An arginine on a target helix, able to offer both a positive charge and a long flank for packing, is the most distinctive residue of this binding site. It belongs to TsaB, the dimerization subunit of the tRNA threonylcarbamoyltransferase complex, here from Bacteria division Kazan-3B-28.

Target sequence: MAEQKYILAIDTIEANTGIGLIRESKTKIVTWVSERNQSKELLPRIDRLLRAAKVKPERLKWVAVNLGPGSFTGLRIGLSIANAFGYALKIPVVGKSNLTGTVKERVKQLLTLKSKTTKFKPALPAYGRPPRITKPKPKTYC

The binder is a 65-residue minibinder with three helices.

Starting design: DNKEFLELLILLFERLEKYADNPKVDKLFEKFLRDLEKNSGGGIKAFIKIMRKFIEEIDEEIEKQ

This is the structural model for those sequences.
Amino acid sequence: MAEQKYILAIDTIEANTGIGLIRESKTKIVTWVSERNQSKELLPRIDRLLRAAKVKPERLKWVAVNLGPGSFTGLRIGLSIANAFGYALKIPVVGKSNLTGTVKERVKQLLTLKSKTTKFKPALPAYGRPPRITKPKPKTYC
Amino acid sequence: DNKEFLELLILLFERLEKYADNPKVDKLFEKFLRDLEKNSGGGIKAFIKIMRKFIEEIDEEIEKQ
């Protein structure tokens, strides 16, 4: 059996942002602090990660994404990119919520996820709290 | 096709960042995800249609305000 695991992981639940790639059991993780321009930074950093690892996007088997809870803006950007990759490449998007630890530790956990299907199905956010009219404050899970 | 996909994706991200605190945009985002699920077999052109529709819905909602 070929053990060519090509998995892209995305964690955008807070300002500390992370992506990871597994290639044949080798792991590469990139983290940074992102604030207002998460979308402008995330795509180029994913492209750079894939190019540095010499992995074409068509080689990806699935995309793993942090489902939250966390920043509403960050979750939507990360989910949108993950679902865009899954949809365009016709690969699964797998998600996990309530991951703990630093962004690097959460990305490592995302890279261990396995898809039970080969079909694309969009990942949905796990906001973790009831909806409110007032803006949620970042606190206990930072 | 690929150019349009990338252009729409950039426009989508700009709306999500710009209107991050808008609860009606939150509801539209949830609808967008469900539209993706309903059309999961459609390919890149179907995704483009879903993205364009989502962007138009956001812009229409913002114009009402």

All structures and binding effects here are computed estimates that experiments would have to confirm.

At the start, binder L16, D26 and F29 gather around that arginine, R76, while binder F5, L9 and F47 cover target A84. Each step mutates the working design, meaning the best binder so far, and is judged against it. Only favorable steps are carried forward.

## Step 1: Positions 17 and 29

Problem: What happens with E to R at position 17 in helix 1 and F to Y at position 29 in helix 2?

Solution: The pair is computed to be unfavorable, and no reliable bound structure emerges. Binder E17 ordinarily hydrogen bonds to target S39 and the backbone of Q38 and S39, while binder F29 leans on R76. Arginine probably cannot replace glutamate as a hydrogen bond acceptor, though the tyrosine may share the blame.

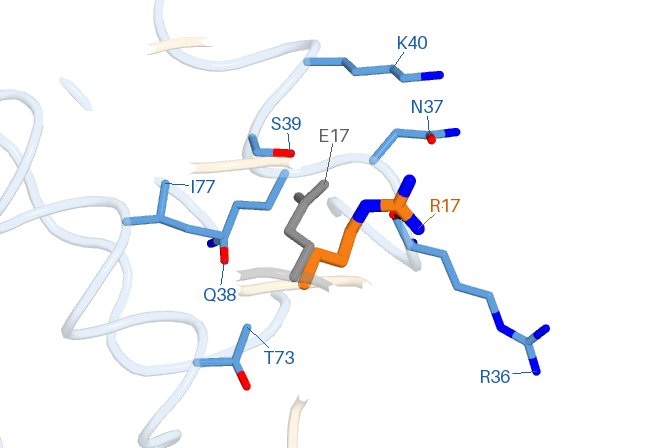
E to R at position 17, with the old side chain gray, the new one orange, and target residues including Q38 and S39 blue. Dashes in these pictures mark polar contacts in a single prediction; some don't hold up in repeat predictions, and the text doesn't count them.

## Step 2: Position 29

Problem: Does a larger ring, F to W at position 29, help?

Solution: The mutation is computed to be neutral. Tryptophan keeps the contact with target R76 and reaches L79, but the extra coverage brings no clear benefit.

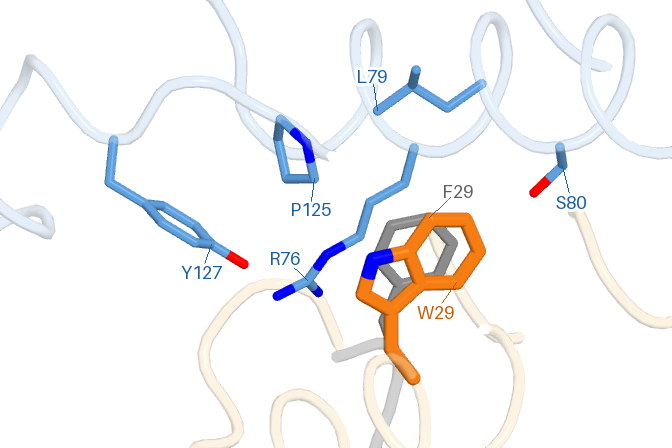
F to W at position 29, with target R76, L79 and S80.

## Step 3: Position 26

Problem: What about D to H at position 26 in helix 2?

Solution: This too is computed to be neutral. The salt bridge to target R76 becomes a hydrogen bond, the ring meets target Y127, and the backbone of binder A20 bonds to R76. These gains may just offset the lost charge pair.

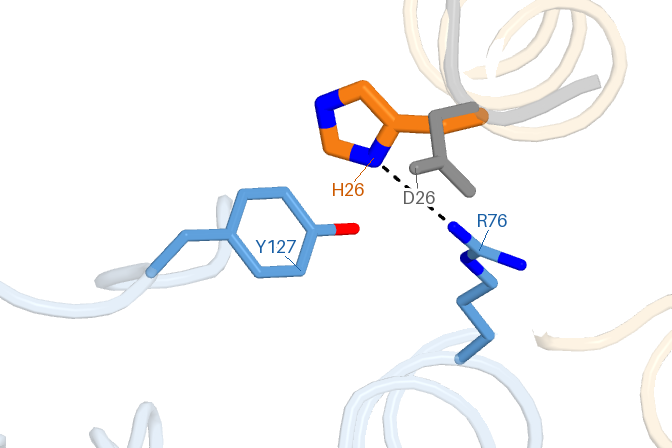
D to H at position 26, with target R76 and Y127.

## Step 4: Position 2

Problem: Does N to K at position 2, at the start of helix 1, matter?

Solution: The computed effect is negligible. Asparagine has no lasting contact, and lysine only grazes target E58, probably too loosely for the opposite charges to count.

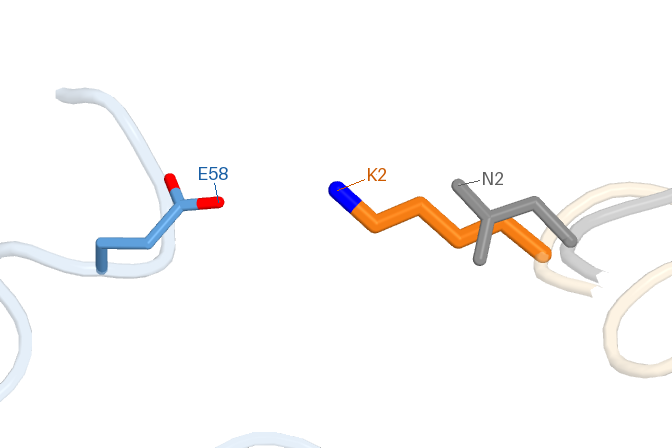
N to K at position 2, with target E58.

## Step 5: Positions 20 and 30

Problem: How do A to V at position 20, in the first loop, and E to A at position 30, in helix 2, fare?

Solution: Together they are computed to be unfavorable, and the binder cannot be placed with confidence. Valine may crowd target T73, where the alanine rests, and position 30 loses the group that hydrogen bonds to target Y127. Either could be responsible.

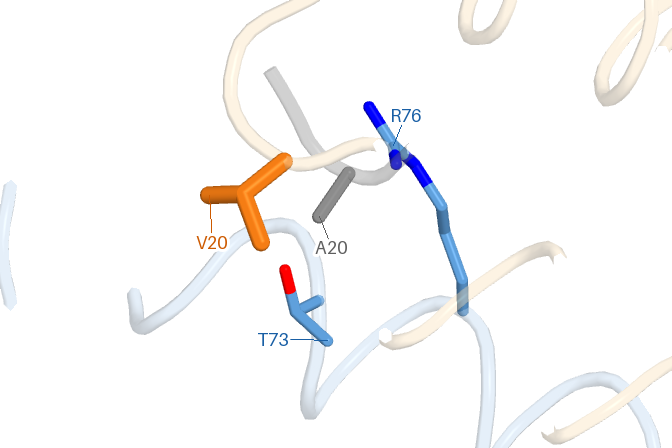
A to V at position 20, with target T73 and R76.

## Step 6: Positions 26 and 29

Problem: What if D to H at position 26 and F to W at position 29 come together?

Solution: The combination is computed to be favorable and becomes the working design. Binder H26 hydrogen bonds to both target R76 and Y127. Binder W29 lies against target R76, L79 and P125 and hydrogen bonds to S80, while the backbones of binder L16 and A20 engage R76.

Neither mutation helps alone, and neither alone makes its bond to Y127 or S80. The two rings, about a helical turn apart, may position each other.

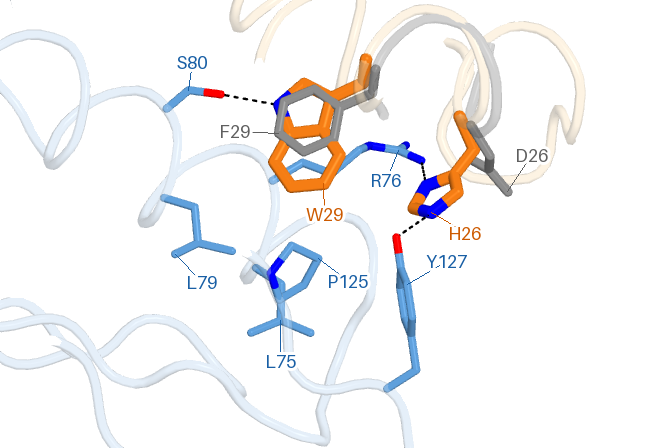
D to H at position 26 and F to W at position 29, with target R76, S80, P125 and Y127.

## Step 7: Position 33

Problem: What does L to F at position 33 in helix 2 do?

Solution: It is computed to be neutral. Phenylalanine keeps target L124 and trades P125 for L79, S80 and N83. Elsewhere, binder L16 loses its bond to R76 and binder S40 leaves target F120, so gains and losses plausibly cancel.

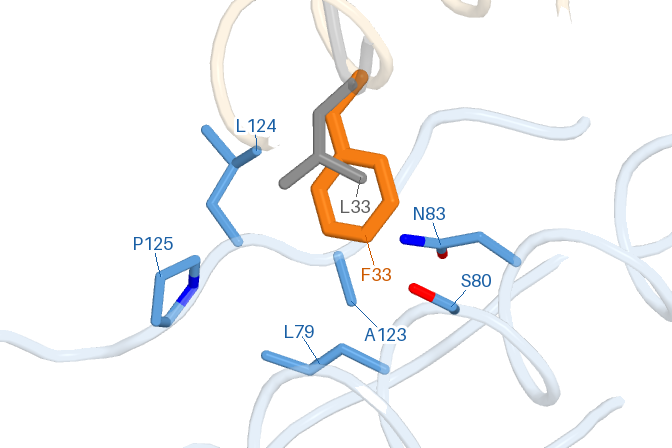
L to F at position 33, with target L79, S80, N83 and L124.

## Step 8: Positions 16 and 30

Problem: What follows from L to H at position 16 in helix 1, with E to V at position 30?

Solution: This step is computed to be strongly unfavorable, leaving no trustworthy model of the complex. A polar ring replaces the leucine beside target R76, and valine cannot hydrogen bond to target Y127. Both may disturb the cluster around the arginine.

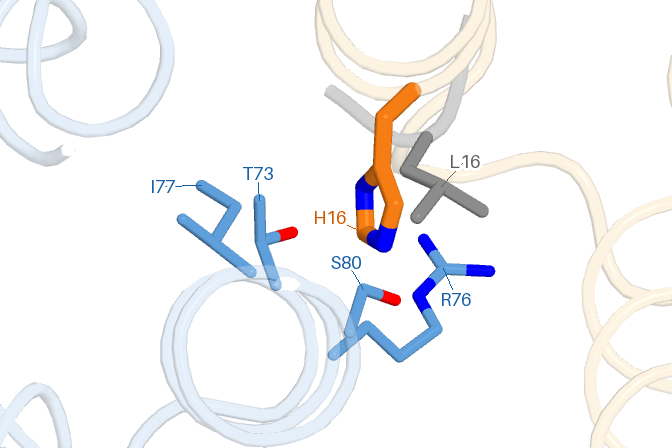
L to H at position 16, with target T73, R76, I77 and S80.

## Step 9: Position 14

Problem: How does a charge reversal in helix 1, E to K at position 14, play out?

Solution: The computed result is essentially unchanged. Glutamate has no stable partner here, and lysine merely brushes target S39, while binder E17 picks up target N37. Position 14 appears peripheral.

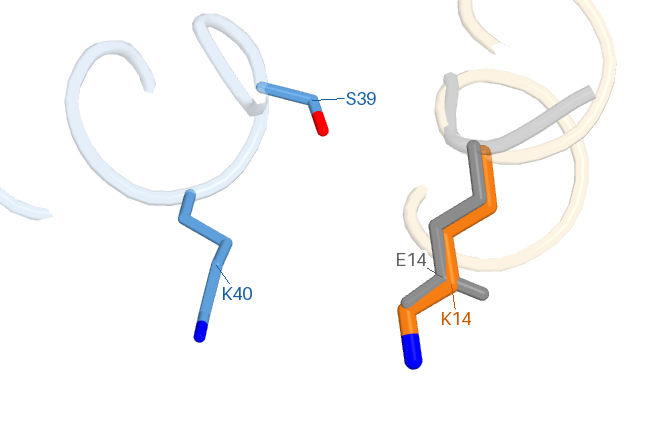
E to K at position 14, with target S39 and K40.

## Step 10: Positions 14 and 30

Problem: What about E to L at position 14 with E to V at position 30?

Solution: The pair is computed to be unfavorable. Position 14 stays clear of the target, but position 30 loses its hydrogen bond to target Y127. Binder H26 also lets go of Y127, and binder A20 leaves target T73. Losing E30 is the likelier cause, although it is never mutated alone.

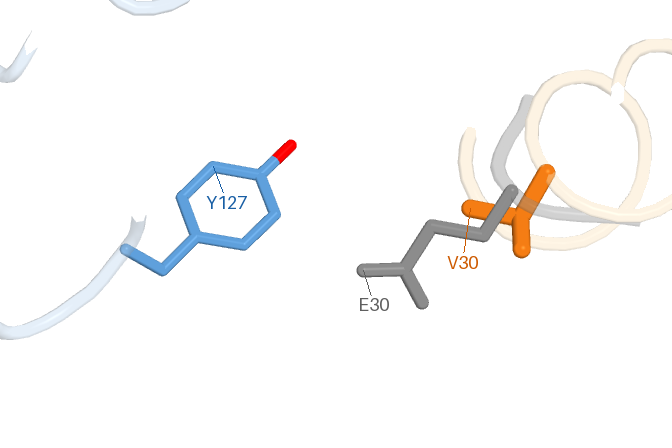
E to V at position 30, with target Y127.

## Step 11: Positions 13 and 40

Problem: What comes of F to H at position 13 in helix 1 and S to I at position 40 in the second loop?

Solution: The outcome is computed to be unfavorable. Binder H13 gains a hydrogen bond to target S80 as W29 loses its own, suggesting competition for that serine. W29 also leaves target P125, and H26 loses its bond to Y127. Position 40 touches target F120 either way, but may still contribute.

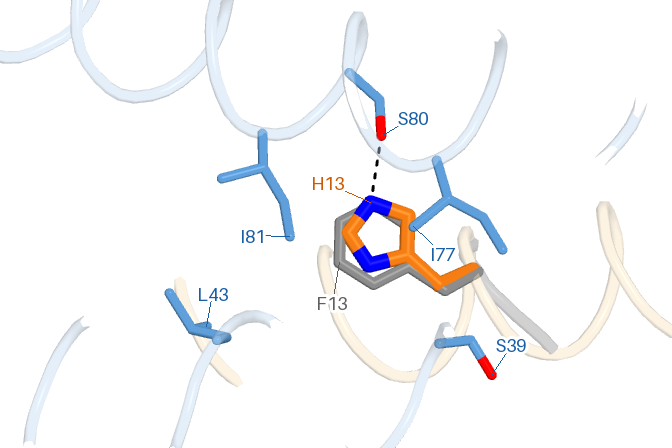
F to H at position 13, with target S39, I77, S80 and I81.

## Step 12: Positions 10 and 47

Problem: What is the effect of I to S at position 10 in helix 1 and F to A at position 47 in helix 3?

Solution: This is computed to be strongly favorable, and both mutations join the working design. Position 10, previously out of contact, just skims target L43. Position 47 keeps target Y87 and exchanges A84 for A88.

Meanwhile, binder F5 and L9 reach target F85, and L9 also meets I81. Removing bulk may let helix 1 settle onto this hydrophobic patch, though neither mutation can be credited separately.

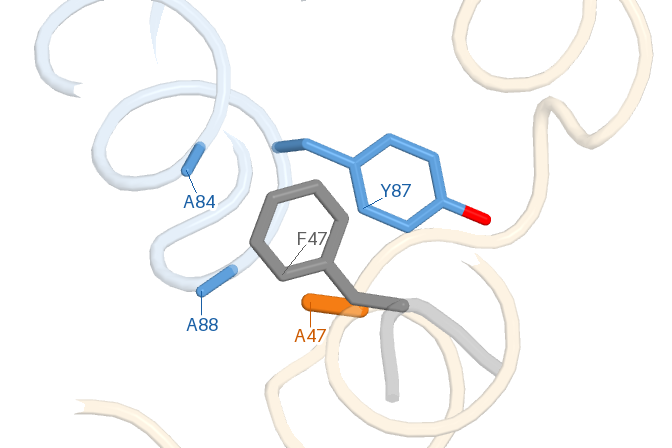
F to A at position 47, with target A84, Y87 and A88.

## Step 13: Position 47

Problem: Does A to M at position 47 change things?

Solution: Methionine is computed to be neutral, so alanine stays. It adds target A84 to Y87 and A88, and binder I44 meets A88, while binder L33 loses target N83. The position seems to have room for a longer side chain if it is flexible.

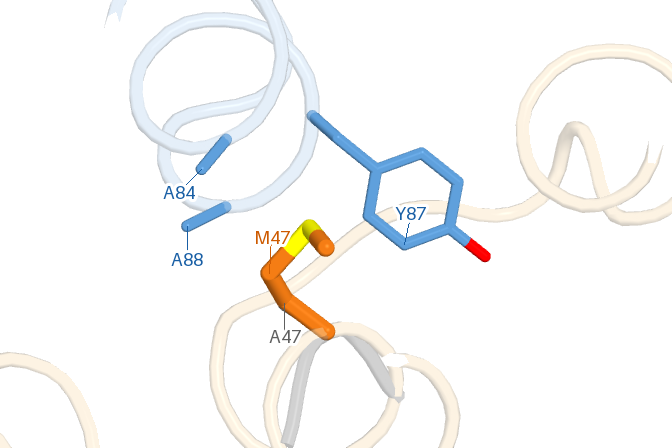
A to M at position 47, with target A84, Y87 and A88.

## Step 14: Positions 20 and 36

Problem: How does the binder take A to L at position 20 with L to I at position 36 in helix 2?

Solution: These mutations are computed to be unfavorable. Position 36 retains target N83, Y87 and F120. Binder L20 touches R76 but lacks alanine's backbone hydrogen bond to it, L16 loses R76 entirely, and E17 leaves target T73. That pattern suggests crowding at position 20 without proving it.

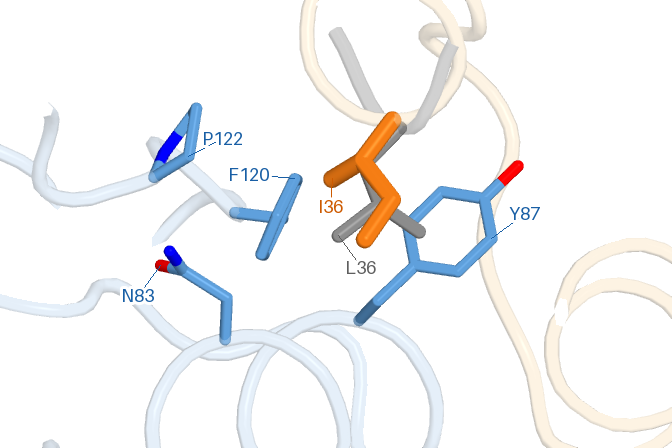
L to I at position 36, with target N83, Y87 and F120.

## Step 15: Positions 42 and 43

Problem: What happens in the second loop with G to L at position 42 and G to L at position 43?

Solution: The computed effect is strongly unfavorable. The backbone hydrogen bond between binder G43 and target Y87 disappears, and binder F5 and L9 lose the contacts gained in step 12. New backbone bonds from binder S40 and L42 to target K90 do not compensate. Glycine may permit a loop shape that leucine resists.

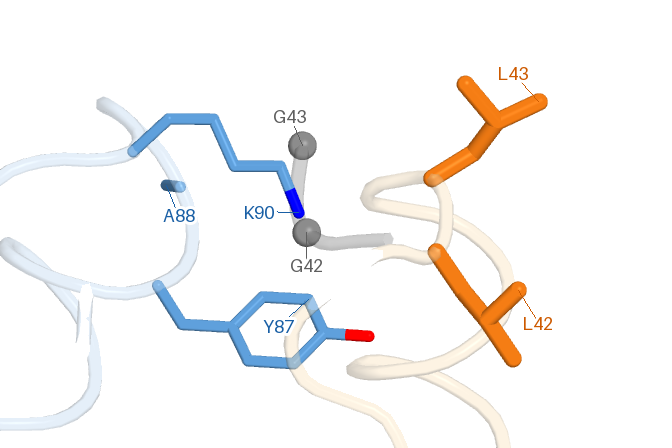
G to L at positions 42 and 43, with target Y87, A88 and K90.

## Step 16: Positions 13 and 41

Problem: Where do F to Y at position 13 and G to W at position 41, in the second loop, lead?

Solution: They are computed to be unfavorable. Tyrosine keeps target L43 and I81 but loses S39 and I77, and binder E17 loses its bond to the S39 backbone. Position 41 only grazes target K90, as before. The added hydroxyl may fit poorly, or the loop may miss its glycine.

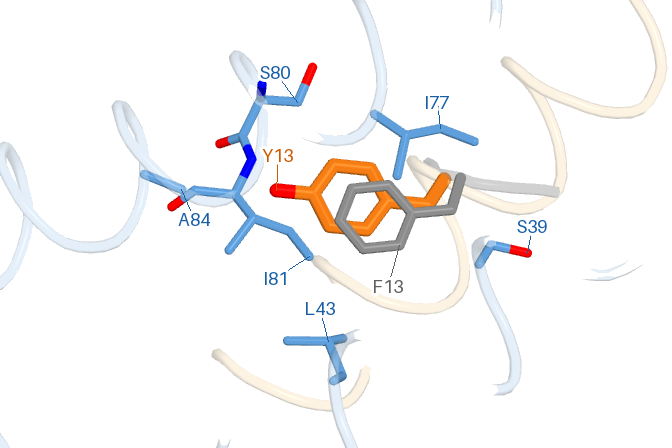
F to Y at position 13, with target S39, L43, I77 and I81.

## Step 17: Position 13

Problem: What does F to L at position 13 do?

Solution: Leucine is computed to be favorable and enters the working design. It touches the same target residues as phenylalanine: S39, L43, I77 and I81. Binder E17 gains a hydrogen bond to the backbone of target N37, while L16 loses its bond to R76. A smaller, fully nonpolar side chain may fill the pocket while letting E17 seat better.

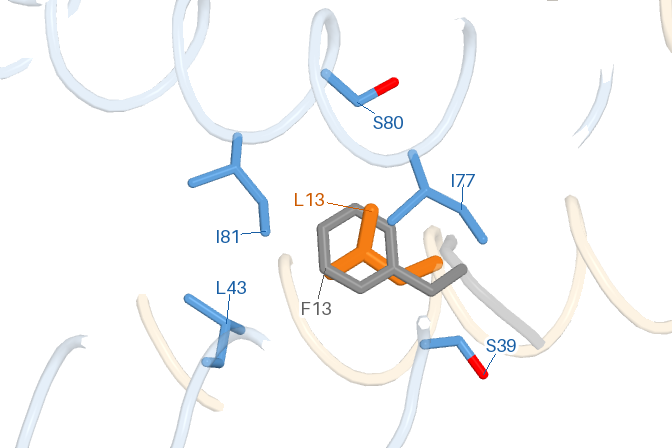
F to L at position 13, with target S39, L43, I77 and I81.

## Step 18: Positions 9 and 42

Problem: What about L to Y at position 9 in helix 1 with G to L at position 42?

Solution: The pair is computed to be strongly unfavorable. Tyrosine hydrogen bonds to the backbone of target S80 but gives up L43 and F85, and binder F5 loses F85 too. Position 42 remains marginal, and a new salt bridge from binder E37 to target K121 does not make up the difference. Disrupted hydrophobic packing and loop strain are both plausible causes.

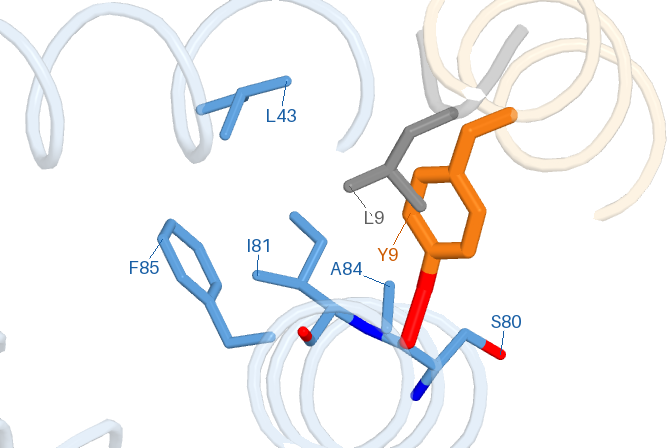
L to Y at position 9, with target L43, S80, I81 and F85.

## What this target wants

The best design is the one from step 17, computed to be strongly favorable relative to the start, with a confidently predicted interface. Its new residues are S10, L13, H26, W29 and A47.

Final design: DNKEFLELLSLLLERLEKYADNPKVHKLWEKFLRDLEKNSGGGIKAAIKIMRKFIEEIDEEIEKQ

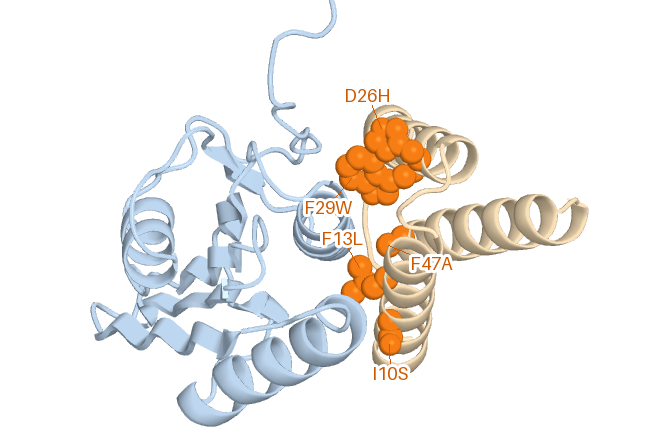
The final complex, with the target pale blue, the binder pale orange, and side chains that differ from the start as orange spheres.

The predictions favor a nonpolar face on helix 1, with binder F5, L9 and L13 covering target L43, I77, I81, A84 and F85. Beside it, they favor glutamate at position 17, hydrogen bonding to the target backbone from N37 to S39.

Around target R76 and Y127, they favor binder H26 and W29 as a pair, supported by a nonpolar L16, a small A20 and a hydrogen-bonding E30. Near target Y87, they favor hydrophobic residues at binder positions 33 and 36, glycines at 41 to 43, and alanine or methionine at 47, both tested with serine at 10.

They disfavor designs with polar rings at binder positions 9, 13 or 16, arginine at 17, more bulk at 20 or in the glycine loop, or no glutamate at 30, although each of these warnings rests on paired mutations. Extra contacts alone are a poor guide, since predicted binding improves here when neighboring parts of the interface gain as well.